# Mutating a minibinder against a Roadblock/LAMTOR2 domain protein

The target is a Roadblock/LAMTOR2 domain-containing protein.

Target sequence: MTQSTLSDQIPDPSWVLGPIIEIGVRHALILSADGIVVGASGSLGRDESEGMAAMVSALHGAARAAAVVSLEAPEETPISTITVQLDASGTLMVMPAGGANAFIAASFGTDVPMNIVAHTLARQAKNLGEALMSVPTRSHGPAS

Starting binder, 68 residues: DIERLIRELEGMDPDFITPAEADLFEAAKEDYEYHRERGDETGLRSARQSLRYLLRRARRRRRAREAQ

Structure prediction before any mutation:
């Protein structure tokens, strides 16, 4: 099986993102672990989605490193969820998908319950992982 | 009352509840049962918020169809 990029495996990301937007999330994004946009909700322009993907990727790396040290966890321990809440503005939530080869990120206001978004992201992350039909690894891209 | 919210959603015309929302409704019912058994008031408030949100969305769709 030759898998070049997540974009090749997900030609139309709307089936992942649509249900997320439908429950009231403001913006949603699928990104590779390298910070490349795989798909973005229509509420994000190209420059916005590319910037957000890069920033979420950097956030994930920093959050995982800090959490591993702080929790004294094994170095390879993956993140299950990142949640960043800005008072009165809302929340940015990030979950890994496809064995952490991809991430789904969503931003939503205070009017959407945290559990609704968390369950929806978890469901879509699971669906995306199953759709990939393999155990992709990050070693494909950065081996060079 | 969380049980009243559940009964209202169970009686809602399925046309007003998306498949994704039906899954969220089942998850919220499971959360309610789990936290009720443990007396976890924070968990119960969270389940109530989810159920209210789902019911509000279904009612909005019902009103929109009635206005057409």

The site brings together two stretches of the target. One supplies helical P19, E22 and I23, followed by G24 in a loop. The other supplies loop residues D111, V112 and P113, then helical N115, I116, H119 and R123. The binder faces this mix of hydrophobic and polar groups with its second and third helices.

All structures and binding effects described here are computed predictions, not measurements. Each variant is made from the best design so far, called the template, and is compared with it.

1. The mutation R57->A, in the binder's third helix, scores far below the starting template. In the template, R57 hydrogen-bonds to the backbone of target E22 and rests against target I23. Alanine has neither the reach nor a side-chain donor for that bond, and the model finds no reliable placement for the binder.

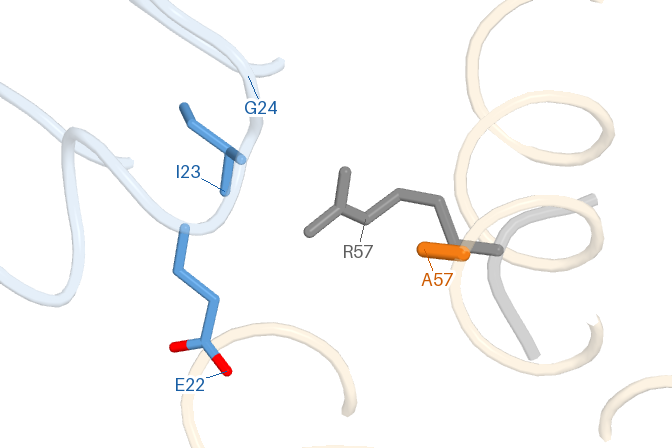
R57->A is shown with the old side chain in gray, the new one in orange, and target E22, I23 and G24 in blue. These views use one predicted model apiece and draw its polar contacts as dashes; a bond that most other predictions lack is treated as absent in the text.

2. With R57->Q at the same position, the variant scores far below the template. Glutamine can donate hydrogen bonds, but it is shorter than arginine and uncharged, so it may fall short of the backbone of target E22. The modelled complex is too uncertain to check this.

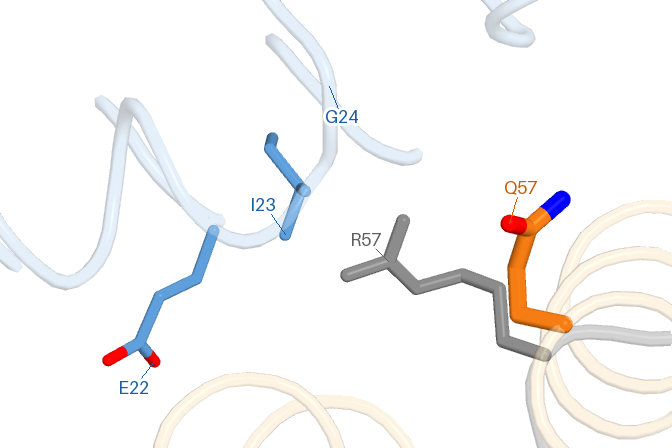
Binder R57->Q appears beside target E22, I23 and G24.

3. Pairing Q49->K with R57->V, both in the third helix, gives a variant that scores far below the template. Binder Q49 originally lies against target P113, across the site from R57, and the variant has no dependable pose. Short, branched valine is an unlikely substitute for arginine, though its effect cannot be separated from that of the lysine.

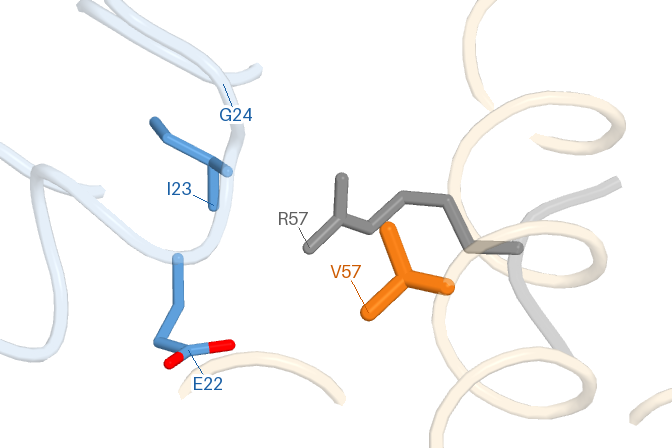
The close-up shows R57->V with target E22, I23 and G24.

4. In the second helix, D31->H scores below the template. Binder D31 forms a hydrogen bond with target H119, whereas the new histidine only grazes that residue. A carboxylate is a good acceptor for a histidine NH, so losing this pairing probably accounts for the drop.

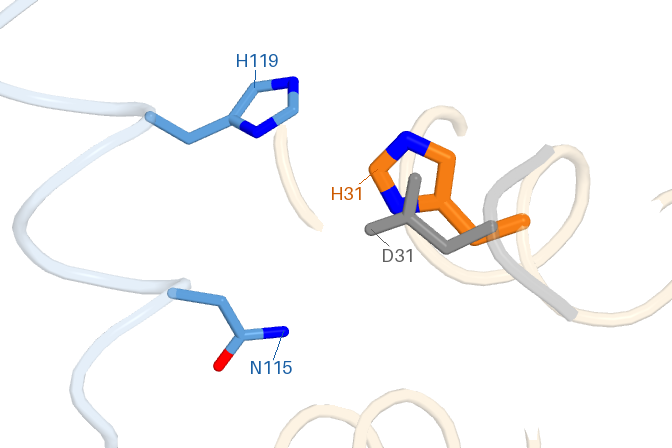
Binder D31->H is drawn with target N115 and H119.

5. The variant with R57->F in the third helix scores far below the template. Phenylalanine could in principle cover target I23, but its ring cannot donate a hydrogen bond to the backbone of target E22. No convincing complex emerges, which suggests that hydrophobic bulk alone cannot replace arginine.

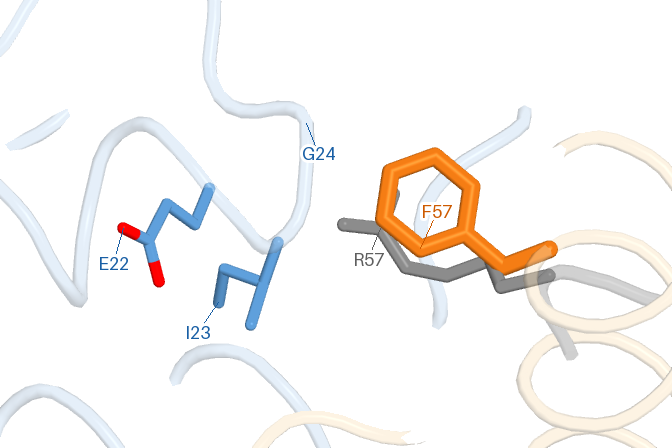
R57->F is shown near target E22, I23 and G24.

6. Together, L24->M in the second helix and R61->L in the third score below the template. Methionine sits against target I116 and H119 much as leucine does. Binder R61 brushes target E22, while L61 makes no lasting contact. The cost could come from a more flexible side chain at 24, from losing a positive charge near E22, or from both.

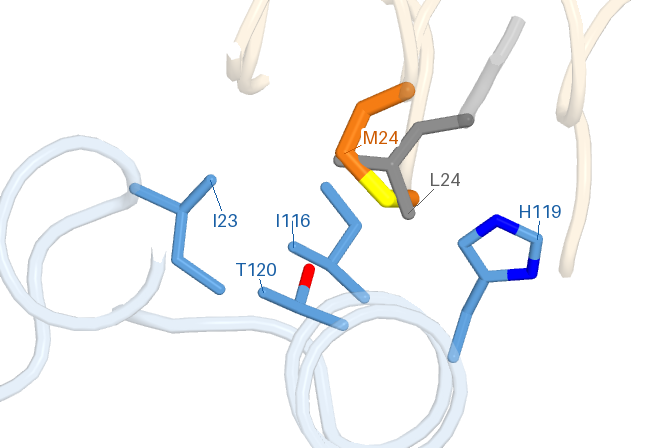
Binder L24->M appears with target I23, I116, H119 and T120.

7. A variant combining D31->S in the second helix with R57->N in the third scores far below the template. Both mutations shorten hydrogen-bonding side chains, which in the template reach target H119 and the backbone of target E22, respectively. The binder's placement becomes uncertain, and the share due to each mutation is unknown.

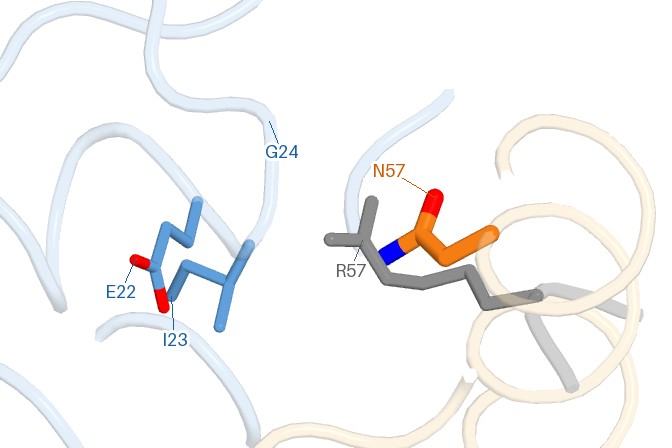
This view shows R57->N and target E22, I23 and G24.

8. Y53->V, in the third helix, scores far below the template. Binder Y53 spans both stretches of the site, lying against target I23, V112, P113 and I116 and hydrogen-bonding to the I23 backbone. Valine is hydrophobic but presumably too short to bridge them, and the prediction gives no trustworthy arrangement of the chains.

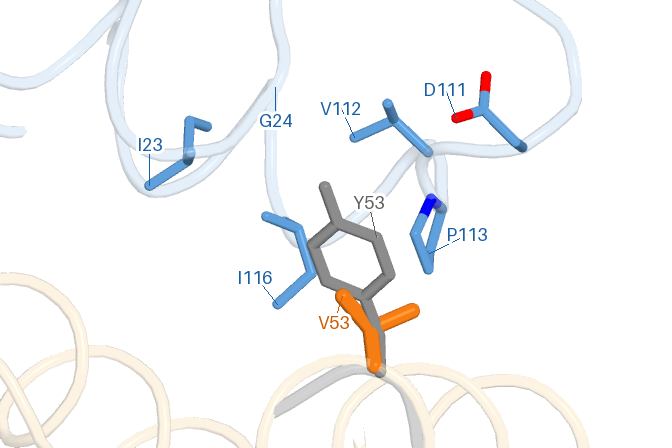
Y53->V is laid onto the template's pose, with target I23, V112, P113 and I116 nearby.

9. The third-helix mutations Y53->M and R57->K together score far below the template. Methionine preserves hydrophobic character and lysine preserves charge, yet the binder cannot be reliably positioned. The surface around target E22 and I23 may need the specific shapes and hydrogen-bonding groups of tyrosine and arginine, although this pair isolates neither.

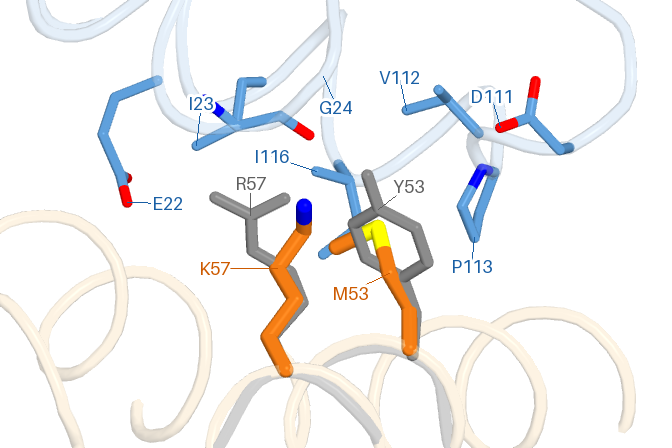
Y53->M and R57->K are overlaid on the template's pose beside target E22, I23, V112, P113 and I116.

10. With Q49->E in the third helix, the variant scores above the template. Glutamate leans on target P113 just as the similarly shaped glutamine does, so the contacts do not explain the gain. This variant replaces the starting design as the template.

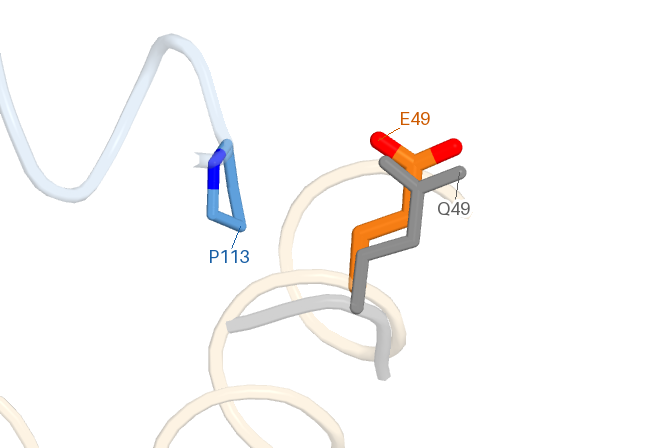
Binder Q49->E is shown next to target P113.

11. The combination of L24->A in the second helix and R59->Q in the third scores above the template. Binder L24 presses against target I116, while A24 only skims I116 and H119. Position 59 has no persistent target contact before or after.

Elsewhere, binder A20 now meets target P19, and binder D23 settles against target H119 and hydrogen-bonds to it. Binder E21 no longer sits close to the like charge of target E22, though the salt bridges that binder R57 and R61 make with E22 in the template are also lost. A smaller residue at 24 may let the second helix seat differently, but neither mutation is tested alone. Both pass into the new template.

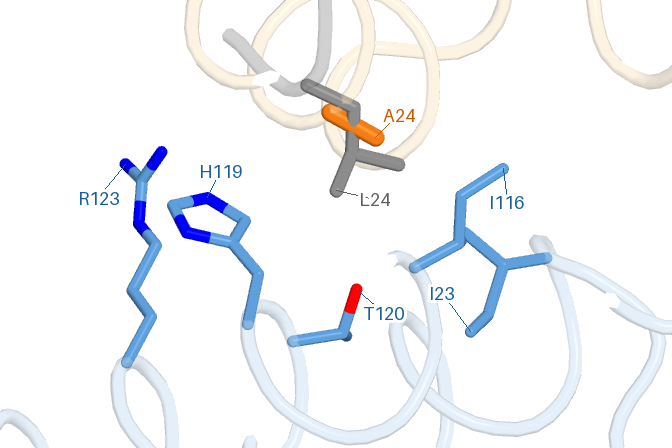
L24->A is drawn with target I23, I116, H119, T120 and R123.

12. In the third helix, Y53->H scores far below the template. Histidine keeps the hydrogen bond to the backbone of target I23 and still touches V112, P113 and I116, but the packing against I23 is gone. Binder R61 gains a hydrogen bond to the backbone of target E22, while binder T18 loses its bond to that residue. The hydrogen bond at 53 thus seems insufficient without the coverage of the larger, more hydrophobic ring.

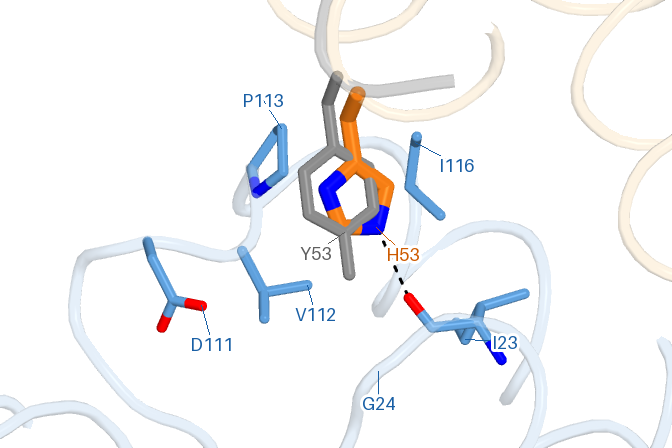
Binder Y53->H appears among target I23, V112, P113 and I116.

13. R4->Q, in the first helix, scores about level with the template. Neither side chain engages the target, which fits the neutral result, and the loss of packing between binder D23 and target H119 has no evident cost. The template keeps R4.

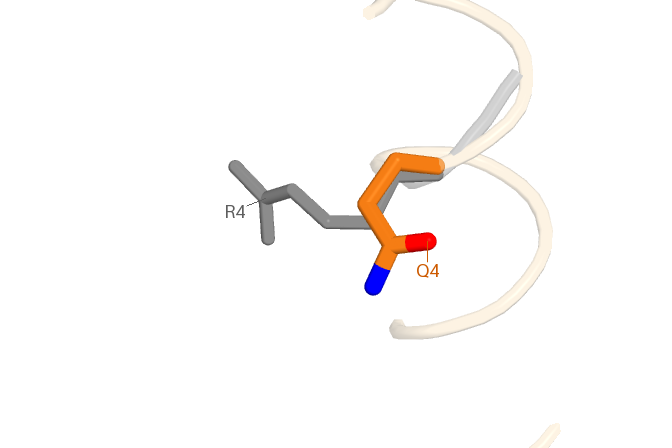
The close-up shows R4->Q, with no target residue near enough to draw.

14. The variant carrying T18->L, in the loop before the second helix, scores above the template. Threonine both touches target E22 and hydrogen-bonds to it, while leucine keeps only the packing. Binder D23 also stops packing against target H119. Leucine may cover the aliphatic part of E22 better, and an exposed hydrogen bond can be worth little in competition with water, but the contacts alone do not establish a cause. L18 joins the template.

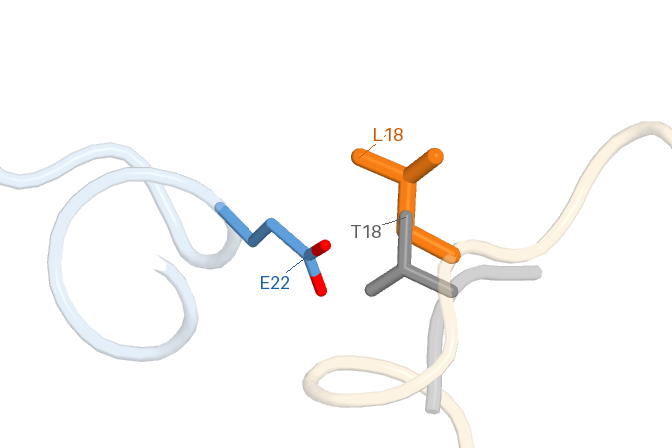
Binder T18->L is shown beside target E22.

15. At the start of the second helix, E21->Y scores far below the template. Binder E21 makes only glancing contact with target E22 and I23, whereas tyrosine hydrogen-bonds to the E22 backbone and lies against I23. Binder S46 also gains a hydrogen bond to target N115. However, binder A20 loses both its packing and its backbone hydrogen bond with target E22. The bulky ring may disturb a close fit that matters more than the added contacts.

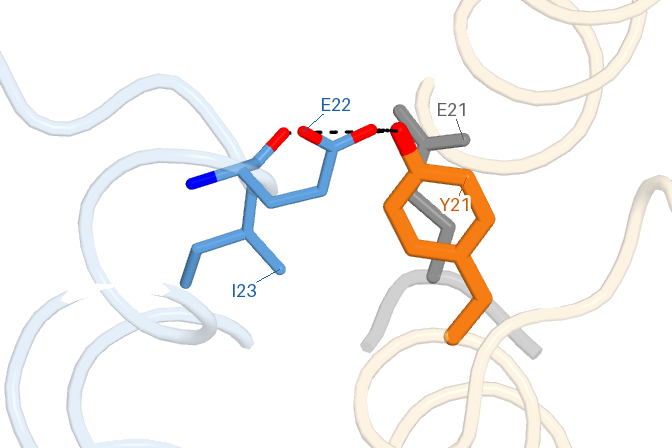
E21->Y appears with target E22 and I23.

16. With E49->R in the third helix, the variant scores roughly the same as the template. Arginine stays against target P113 and adds a hydrogen bond to the backbone of target T110, without a net predicted benefit. Since opposite charges fare alike here, negative charge alone is unlikely to explain the earlier gain from Q49->E. The template retains E49.

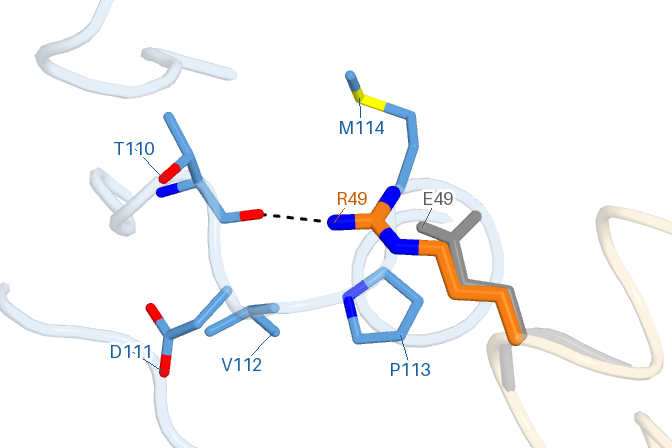
Binder E49->R is drawn alongside target T110 through M114.

17. Y53->V, now made in the third helix of the updated template, scores far below it. This time the model shows what is lost. Tyrosine contacts target I23, D111, V112, P113 and I116, whereas valine reaches only P113. Binder R57 picks up a hydrogen bond to the I23 backbone as position 53 gives one up, but this apparently cannot make up for the missing ring.

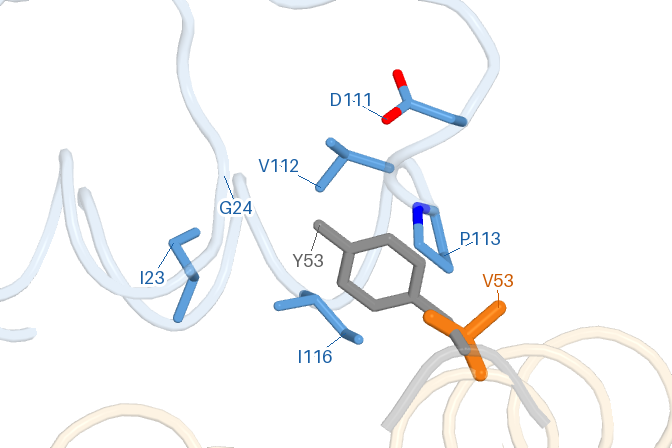
Y53->V is shown with target I23, D111, V112, P113 and I116.

The best design overall is variant 14, which carries T18->L, L24->A, Q49->E and R59->Q. It scores far above the starting binder, and its interface is predicted with confidence.

Final sequence: DIERLIRELEGMDPDFILPAEADAFEAAKEDYEYHRERGDETGLRSARESLRYLLRRAQRRRRAREAQ

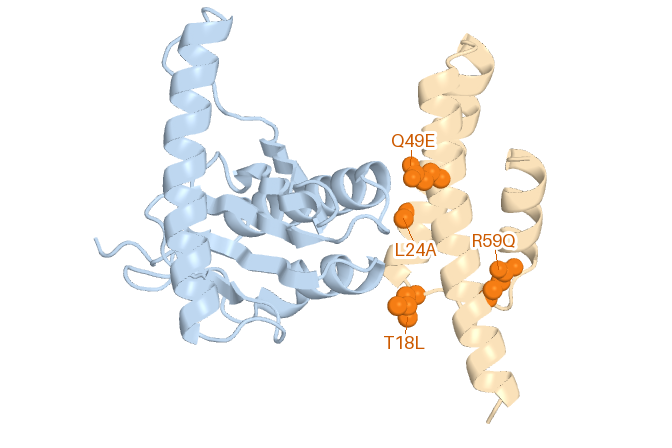
The whole final complex shows the target in pale blue, the binder in pale orange, and side chains that differ from the start as orange spheres.

For this target, the predictions favor a binder anchored by Y53 and R57 on the third helix. Position 53 suits a large aromatic ring with a hydroxyl, able to cover the hydrophobic patch between target I23 and I116 and bond to the I23 backbone. Position 57 suits arginine, whose long side chain reaches the backbone of target E22. Binder S50 and L54 add contact with target I116, though neither is varied here. Position 49, against target P113, accepts glutamate or arginine about equally.

Along the second helix, the predictions favor polar partners for target H119 and R123. Binder D23 meets both in the final model, and aspartate is preferred to histidine at 31 in the starting design. Small alanines at 20 and 27 lie against the target, and alanine at 24 is favored at least in company with Q59. In the preceding loop, leucine is preferred to threonine at 18, beside target E22.

The models argue against replacing Y53 or R57, even with residues that keep part of their chemistry, and against pairing M24 with L61. They also disfavor tyrosine at 21, where new contacts come at the expense of the fit between binder A20 and target E22.